The target is the phosphocarrier protein HPr from Mollicutes.

Target sequence: MAKFSAIITDKVGLHARPASVLAKEASKFSSNITIIANEKQGNLKSIMNVMAMAIKTGTEITIQADGNDADQAIQAIKQTMIDTALIQG

Starting antibody Fv, with heavy (HC) and light (LC) chains each numbered sequentially: VH: EVQLVQSGAEVKKPGSSVKVSCKASGGSSRRQLISWVRQAPGQGLEWMGVILTGLDMINYAQKFQGRVTITADESTSTAYMELSSLRSEDTAVYYCARLNDGEQGVLTAWYWGQGTLVTVSS VL: NFMLTQPHSVSESPGKTVTISCTRSSGSIDWGNVQWYQQRPGSAPTTVIYDENKRPSGVPDRFSGSIDSSSNSASLTISGLKTEDEADYYCQSLDTNPEAVVFGGGTKLTVL

Structure prediction before any mutation:
Amino acid sequence: MAKFSAIITDKVGLHARPASVLAKEASKFSSNITIIANEKQGNLKSIMNVMAMAIKTGTEITIQADGNDADQAIQAIKQTMIDTALIQG
Amino acid sequence: EVQLVQSGAEVKKPGSSVKVSCKASGGSSRRQLISWVRQAPGQGLEWMGVILTGLDMINYAQKFQGRVTITADESTSTAYMELSSLRSEDTAVYYCARLNDGEQGVLTAWYWGQGTLVTVSS
Amino acid sequence: NFMLTQPHSVSESPGKTVTISCTRSSGSIDWGNVQWYQQRPGSAPTTVIYDENKRPSGVPDRFSGSIDSSSNSASLTISGLKTEDEADYYCQSLDTNPEAVVFGGGTKLTVL
């Protein structure tokens, strides 16, 4: 199992565009990938699940991956969040 | 608030197609999740598919894959659902629903259109 | 892929409290982002609860939602029942594999 935590710095929060980019990136990996925020959990591969979590600016999130490619998944997802300015690099 | 206005009722023959429109007005006009749900007479709600406007993300319920086409026109804030090869069991009220844009782009509650009755009869 | 099971009907007297259950057949209800809709005859559904326990603006605080992990279920509770609460109520949850919107079968609430 691999994980990282970060604070959402995007001024609009985890809205439709970054949610879709994250879901597409997460779907490249076979690991189970969970996003945790506000004491709730969701499947990062599901755009509707992520958007329905209503994650706002300043929220601390944790991304967990469990599976054979978990380390690669976490590294790719963290970089994607930085590249889309959802978190600070 | 956001208002969703759908096109009027239609009567169709088996084997034909129907295209229902759903126009959003008010509220945010940015990227939206527009879902399509139908309800046959006396039955429950049945999900058909969803579009995220502006990002070419479209997902169809497996039951309708191959018969449903969902599109959107951002310039008019209108989404469309087209159902082909109509059968009598496709008689239903067709709803569009939009996830509500909260402040900071956070989606909250679903906003429902008024519904469009499609009757398929020979 | 899962089902959401609701009682077909419930009834209760004005002023009392009713609870409508929604049981998920597989996968965890905790991660499904449960919503509740009220539908009066001839009308479109309207959202009364989203995100398990939150109310949209304009929905009275006598409507409440909850999750019970041990029974893998969600509940809609309506206190201080009024005759205008008579409607069909649907729960909804999200499926993530494949991505889908799953509705419960609906519950007819009668206020006697």
């Amino acid at each position: 199992m691999a994980k990282f935590s970060a604070i959402i710095t995007d001024k609009v929060g985890l809205h439709a565009r970054p949610a879709s980019v994250l879901a597409k990136e997460a779907s490249k990996f076979s690991s189970n990938i969970t996003i945790i925020a506000n004491e709730k959990q969701g499947n990062l591969k599901s755009i509707m699940n992520v958007m329905a979590m209503a994650i706002k600016t300043g929220t601390e999130i944790t991304i967990q991956a469990d599976g054979n490619d978990a380390d690669q998944a976490i590294q790719a997802i963290k970089q994607t969040m930085i590249d889309t300015a959802l978190i600070q690099g | 608030e956001v208002q969703l206005v759908q096109s009027g009722a239609e009567v169709k023959k088996p084997g034909s197609s129907v295209k229902v429109s759903c126009k959003a007005s008010g509220g945010s006009s940015r990227r939206q999740l527009i879902s399509w749900v139908r309800q046959a007479p006396g039955q429950g709600l049945e999900w058909m598919g969803v579009i995220l406007t502006g990002l070419d993300m479209i997902n169809y319920a497996q039951k309708f894959q191959g018969r449903v086409t969902i599109t959107a026109d951002e310039s008019t804030s209108t989404a469309y659902m087209e159902l082909s090869s109509l059968r009598s069991e496709d008689t239903a009220v067709y709803y569009c629903a939009r996830l509500n844009d909260g402040e900071q782009g956070v989606l909250t509650a679903w906003y429902w259109g008024q519904g469009t009755l499609v009757t398929v009869s020979s | 892929n899962f089902m959401l099971t609701q009682p077909h009907s419930v009834s209760e007297s004005p002023g009392k409290t009713v609870t409508i259950s929604c049981t998920r057949s597989s996968g965890s209800i905790d991660w499904g982002n449960v919503q509740w809709y009220q539908q009066r005859p001839g009308s479109a559904p309207t959202t009364v609860i989203y995100d398990e326990n939150k109310r949209p603006s304009g929905v009275p605080d006598r409507f409440s939602g909850s999750i019970d992990s041990s029974s893998n279920s969600a509940s809609l509770t309506i206190s201080g029942l009024k005759t205008e609460d008579e409607a069909d109520y649907y729960c909804q949850s999200l499926d993530t594999n494949p991505e889908a919107v799953v509705f419960g079968g609906g519950t007819k609430l009668t206020v006697l």

All structures and binding changes here are computed predictions, not laboratory measurements.

Q: LC D30, in CDR-L1, has no stable contact with the target. Would LC D30N likely compromise the binder's hold?

A: Unlikely; the hold is predicted to tighten, and this candidate becomes the incumbent, the design to beat. LC N30 grazes target E39 and K40 (residues without HC or LC are always the target's). The binder repositions, bringing HC W47 against M48 and losing the LC D51 salt bridge to K40. Removing a negative charge near E39 may help.

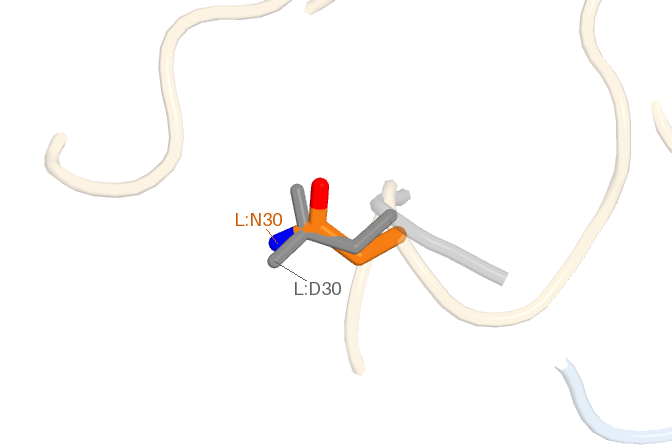
LC D30N, with the old binder overlaid on the new pose, the old side chain gray and the new orange; target residues, otherwise blue, are too distant to appear. Each close-up shows one of several predicted models, with close polar atoms joined by dashes; a bond that most other predictions lack is treated as absent in the text.

Q: HC D101 grazes M51, LC T96 rests on Q41 and G42, and LC A100 has no lasting contact. How is binding affected by HC D101S + LC T96N + LC A100S?

A: Positively, in the prediction, and all three are carried forward. HC S101 is clear of the target, LC N96 brushes N43 and N49, and LC S100 hydrogen-bonds to S46. That new hydroxyl bond is a plausible contributor, though no mutation is isolated.

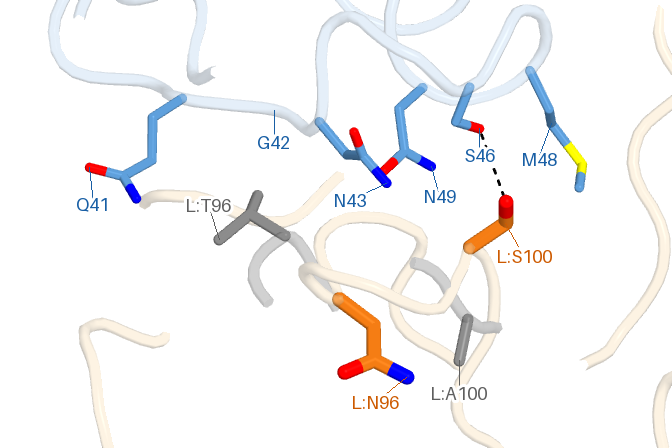
LC T96N + LC A100S, with target Q41, G42, N43, S46, M48 and N49.

Q: LC W31 lies against K40 and Q41, while LC N96 brushes N43 and N49. Good or bad for binding: LC W31Y + LC N96S?

A: Bad, as modelled. LC Y31 keeps only Q41, the LC S96 backbone bonds to N43, and LC N33 loses its hydrogen bond to A52. The smaller ring may cover too little, but either mutation could be responsible.

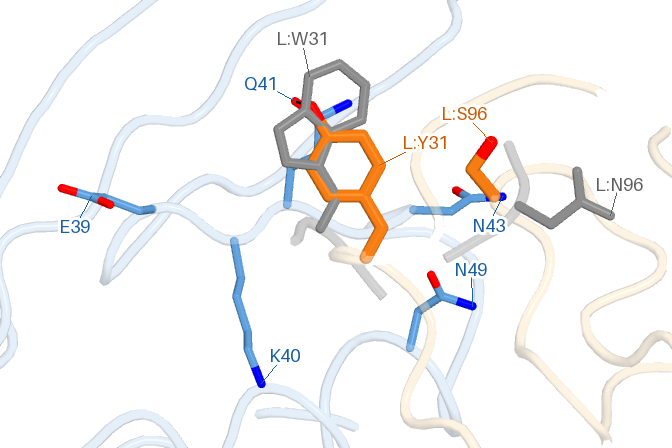
LC W31Y + LC N96S, with target E39, K40, Q41, N43 and N49.

Q: LC N33 sits against A52 and hydrogen-bonds to its backbone. How does LC N33K alter the interaction?

A: The predicted interaction is greatly diminished. Lysine reaches K40 and M53 and bonds to the M53 backbone, while LC S100 loses its bond to S46. Trading a short neutral amide for a positive charge beside K40 is probably costly.

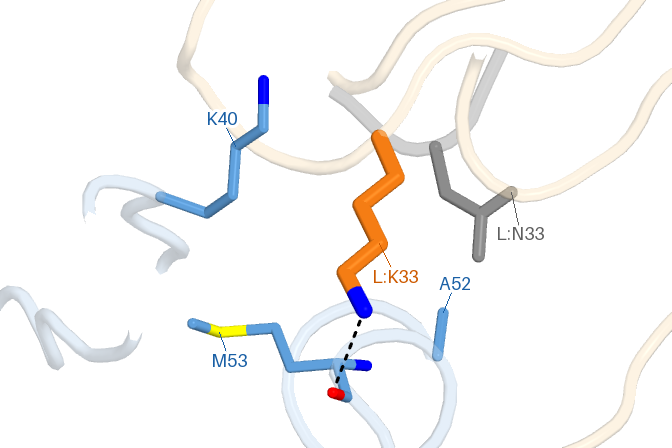
LC N33K beside target K40, A52 and M53.

Q: LC W31 covers K40 and Q41. Does LC W31F leave affinity intact?

A: No, predicted affinity drops sharply. Phenylalanine retains Q41 but not K40, and the bond from LC S100 to S46 disappears. Tyrosine also gives up K40, suggesting that tryptophan's larger ring system suits this surface.

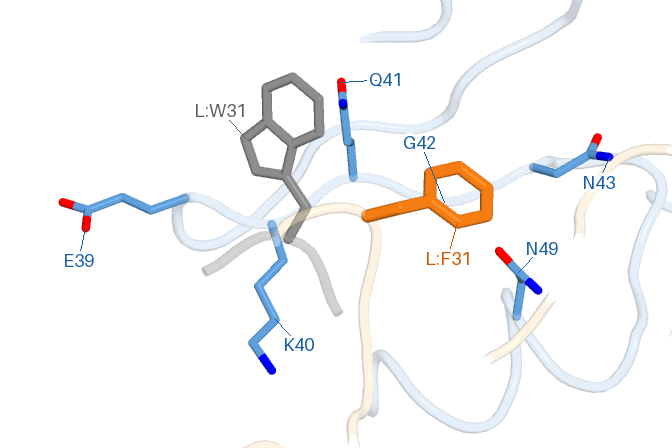
LC W31F near target E39 through N43, and N49.

Q: LC D95, in CDR-L3, only skims Q41, G42, N43 and N49. Would LC D95G likely compromise the hold?

A: Yes, it is predicted to weaken severely. Glycine skims N49 alone, and the hydrogen bonds from HC N59 to I47 and LC S100 to S46 are lost. Glycine's flexibility may unsettle a loop that positions other contacts.

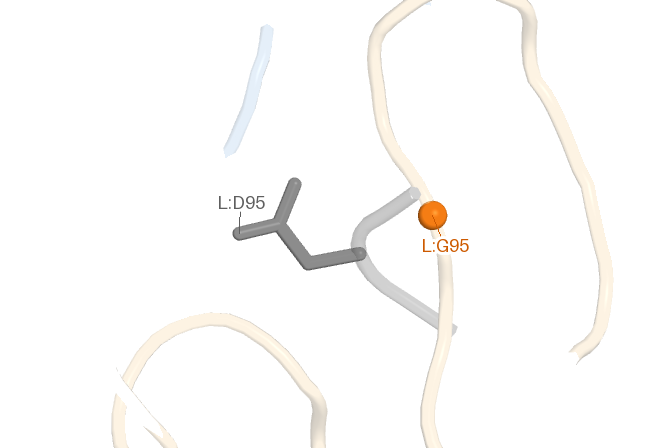
LC D95G, with the old binder overlaid on the new pose and no target residue near enough to draw.

Q: HC E103 grazes A16, and LC E52 forms a salt bridge with K40. How is binding affected by HC E103F + LC E52P?

A: Very negatively, by prediction. HC F103 just reaches V12, LC P52 makes no lasting contact, and LC N33 loses its bond to A52. The missing salt bridge is a likely cost, though the two mutations cannot be separated.

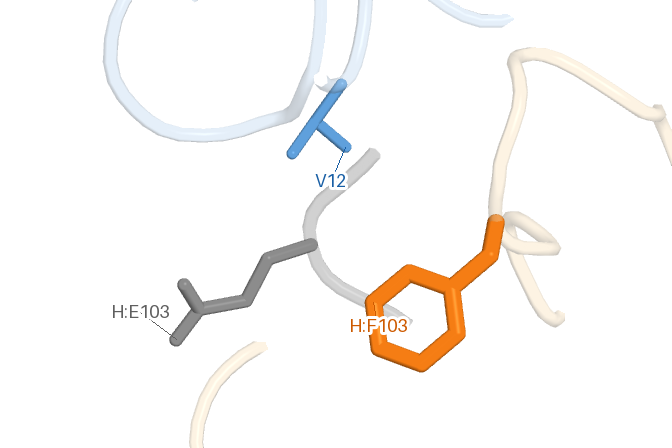
HC E103F near target V12, with the old binder overlaid on the new pose.

Q: HC L33 rests on I47 and M51, and HC G105 brushes M51. Good or bad for binding: HC L33F + HC G105D?

A: Bad, as computed. HC F33 adds M48 to its contacts, but HC W47 and LC V101 lose theirs with M48, and HC D105 finds no partner. The ring may crowd its neighbors, or the new charge may sit poorly near this nonpolar patch.

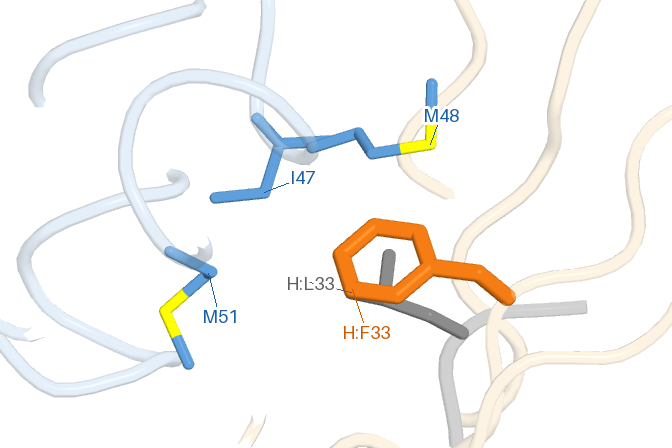
HC L33F against target I47, M48 and M51.

Q: HC L107 and LC N33 both touch A52, the latter also bonding to its backbone, and LC N96 skims N43 and N49. How does HC L107P + LC N33K + LC N96T alter the interaction?

A: The modelled interaction is much diminished. In a shifted pose, HC P107 is off the target and LC T96 lies against N43, S46 and N49. LC K33 touches A52 and M53 but sits near K40, again suggesting charge repulsion.

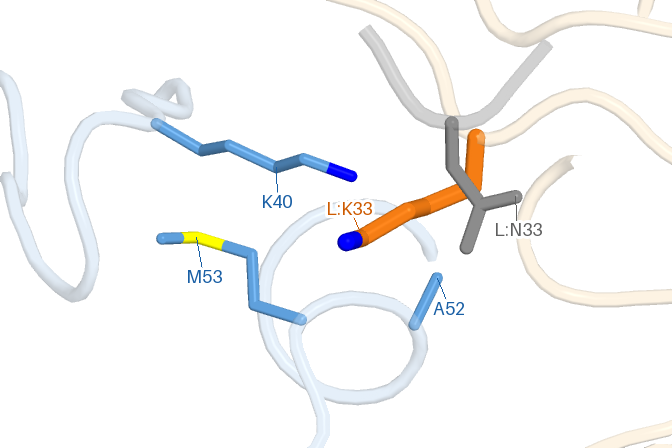
LC N33K with target K40, A52 and M53.

Q: The incumbent's HC L107 touches A52, and its LC N96 skims N43 and N49. Does HC L107P + LC N96T leave affinity intact?

A: No, predicted affinity actually increases, and this becomes the incumbent. HC P107 has no stable contact and LC T96 skims the same pair, so local contacts do not explain the gain. Elsewhere, the backbone of LC N30, LC W31 and LC G32 gains hydrogen bonds to K40 and Q41, perhaps reflecting better seating. The previous candidate differs only by LC N33K, which ties its poor result to that lysine.

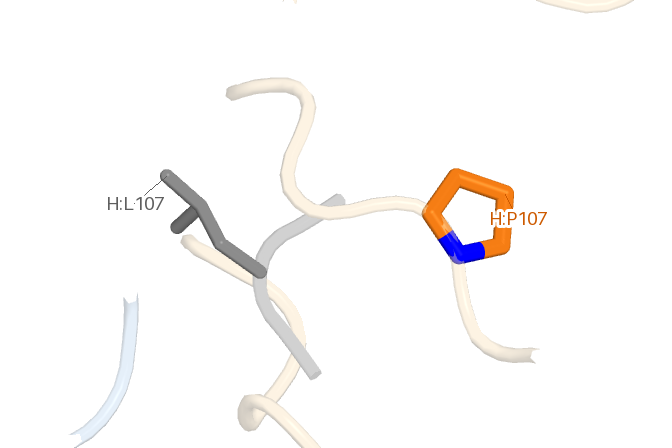
HC L107P, with the old binder overlaid on the new pose and no target residue within drawing range.

Q: HC M57 contacts A23 and I47, while LC W31 rests on Q41 and bonds with it backbone to backbone. Would HC M57F + LC W31F likely compromise the hold?

A: Yes, a weaker hold is expected. HC F57 meets I47 and M48, and LC F31 meets Q41 and G42 without the backbone bond. The binder moves, taking HC L33 and HC L52 off I47. LC W31F is unfavorable alone in an earlier background, so the share due to HC M57F is unclear.

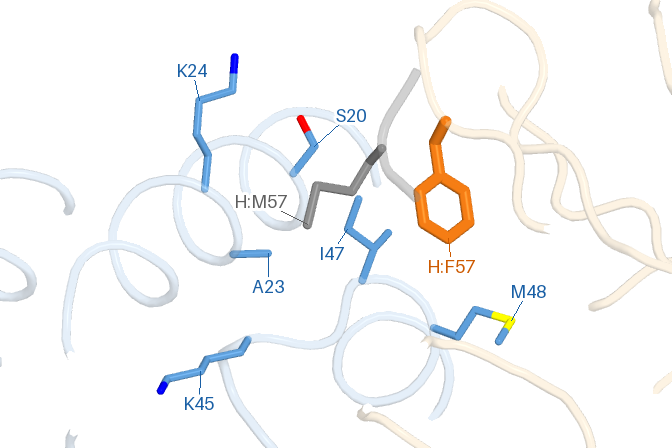
HC M57F among target S20, A23, K24, K45, I47 and M48.

Q: HC L55 lies against A16 and R17, and HC M57 against A23 and I47. How is binding affected by HC L55D + HC M57F?

A: Negatively, in the prediction. HC D55 gains a hydrogen bond to S20 and a salt bridge to K24, and HC F57 keeps I47. However, the altered pose sacrifices other packing on I47 and M48, which the polar gains apparently cannot repay.

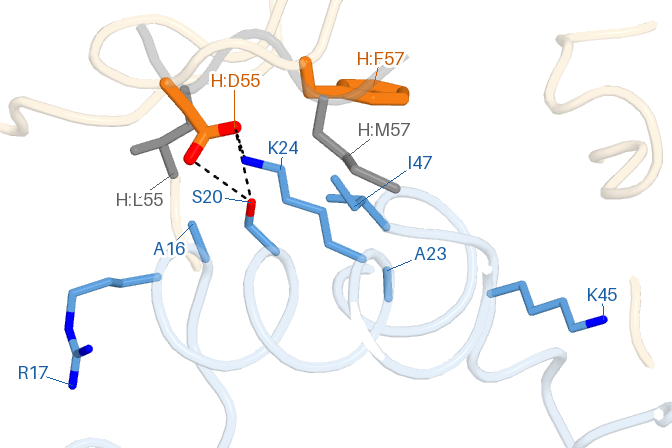
HC L55D + HC M57F, with target residues including A16, R17, S20, A23, K24 and I47.

Q: HC L52, in CDR-H2, presses against I47. Good or bad for binding: HC L52R?

A: Very bad, as modelled. Arginine instead touches A16 and hydrogen-bonds to S20. The binder shifts, separating HC W47 from M48 and HC M57 from A23. A long, charged side chain seems a poor substitute for leucine beside nonpolar I47.

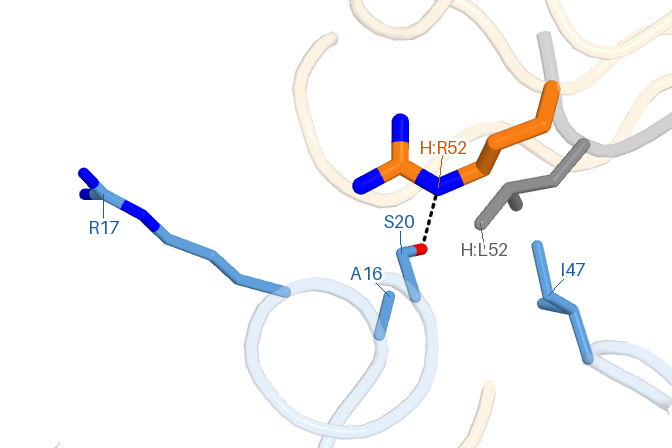
HC L52R with target A16, R17, S20 and I47.

Q: The LC L94 backbone bonds to N49, and LC T96 grazes N43 and N49. How does LC L94I + LC T96E alter the interaction?

A: The computed interaction is strongly diminished. LC I94 contacts M48 without the N49 bond, LC E96 rests on N43, and the pose changes at the expense of several CDR-H2 contacts. Either isoleucine's branching near the backbone or the added charge might disturb CDR-L3.

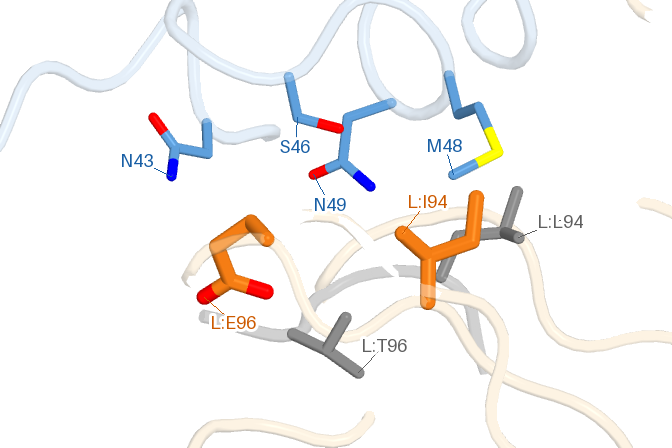
LC L94I + LC T96E near target N43, S46, M48 and N49, with the old binder overlaid on the new pose.

Q: LC N30 bonds through its backbone to K40, and LC T96 lightly touches N43 and N49. Does LC N30W + LC T96N leave affinity intact?

A: No, predicted affinity falls steeply. LC W30 leans on K40 without the bond. The LC N96 backbone bonds to N43, but backbone bonds to Q41 and N49 vanish elsewhere. Because LC N96 appears in an earlier incumbent, the bulky tryptophan is the likelier cause, though it is not tested alone.

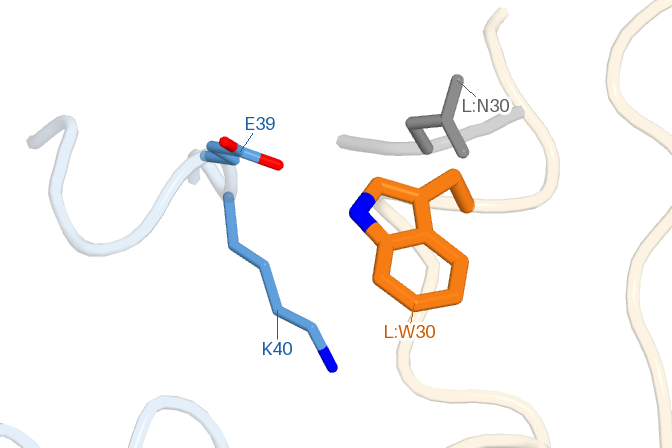
LC N30W beside target E39 and K40.

Q: LC N97 hydrogen-bonds to T34 and lies against N43. Would LC N97Y likely compromise the hold?

A: Yes, the hold is predicted to loosen. Tyrosine touches N32 and N43 but loses the T34 bond, and the LC P98 backbone no longer bonds to N43. A compact amide probably fits these polar strands better.

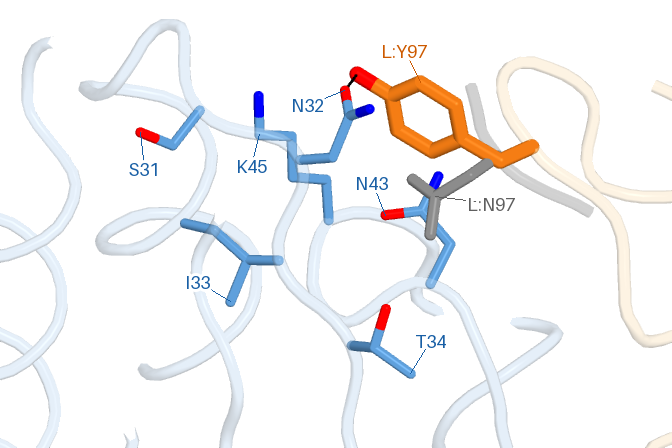
LC N97Y with target S31 through T34, N43 and K45.

Q: HC G102, in CDR-H3, just reaches M51. How is binding affected by HC G102R?

A: Very negatively, as computed. Arginine finds no stable partner, HC L99 leaves M48, and LC N30 and LC G32 lose their backbone bonds to K40. The loop may need glycine's small size or backbone freedom.

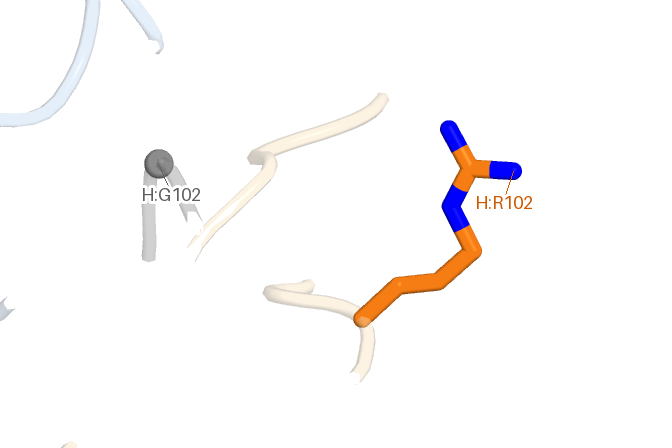
HC G102R, with the old binder overlaid on the new pose and no target residue close enough to show.

Q: HC T108 has no lasting contact, while LC W31 rests on Q41 and bonds to its backbone. Good or bad for binding: HC T108R + LC W31Q?

A: Very bad, by prediction. HC R108 reaches A52, but LC Q31 merely brushes N49. The binder moves, and HC N59 loses its bonds to K45 and I47. The result fits the other tryptophan replacements, although the arginine may contribute.

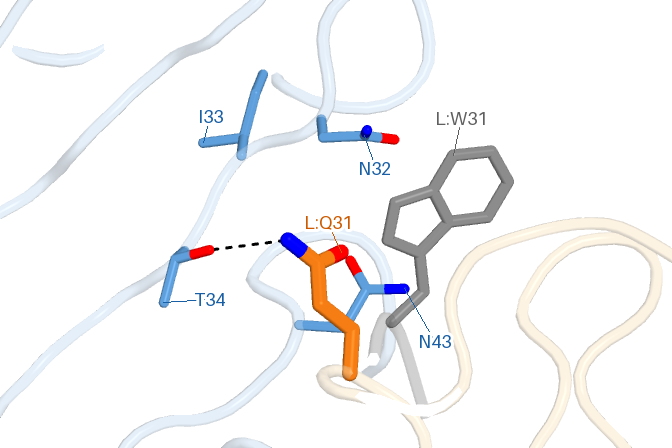
LC W31Q with target N32, I33, T34 and N43, and the old binder overlaid on the new pose.

The best candidate overall carries HC D101S + HC L107P + LC D30N + LC A100S, with LC T96 as at the start. It is predicted to bind far better than the starting design, and its interface is modelled with confidence.

Its sequence: VH: EVQLVQSGAEVKKPGSSVKVSCKASGGSSRRQLISWVRQAPGQGLEWMGVILTGLDMINYAQKFQGRVTITADESTSTAYMELSSLRSEDTAVYYCARLNSGEQGVPTAWYWGQGTLVTVSS VL: NFMLTQPHSVSESPGKTVTISCTRSSGSINWGNVQWYQQRPGSAPTTVIYDENKRPSGVPDRFSGSIDSSSNSASLTISGLKTEDEADYYCQSLDTNPESVVFGGGTKLTVL

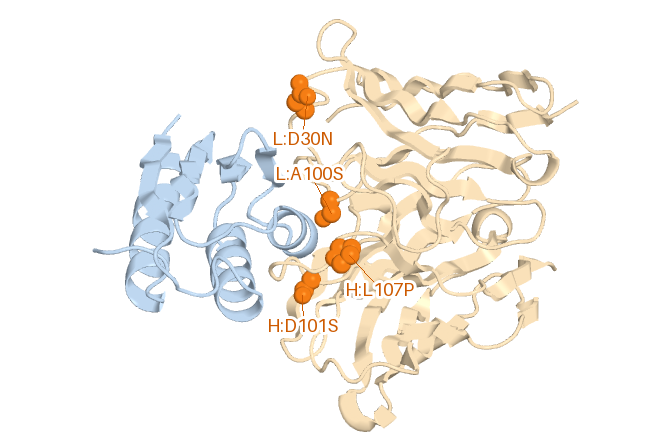
The final complex, with the target pale blue, the binder pale orange and side chains that differ from the start as orange spheres.

Against this target, the predictions favor nonpolar side chains around I47, M48 and M51. HC L33, HC L52 and HC M57 cover I47, while HC W47, HC V50, HC L99, HC W110 and LC V101 surround M48.

Around that patch, they favor compact polar groups: HC N59 for the K45 and I47 backbone, LC N33 for the A52 backbone, LC N97 for T34 and LC S100 for S46. At K40 and Q41, they favor neutral LC N30, the large ring of LC W31 and probably the negative charge of LC E52. LC D95 and HC G102 are worth keeping despite modest contact, perhaps for loop shape.

They disfavor lysine in place of LC N33, arginine in place of HC L52 or HC G102, smaller substitutes for LC W31, and tyrosine in place of LC N97. New local contacts tend not to improve predicted binding when the packing on I47 and M48 suffers.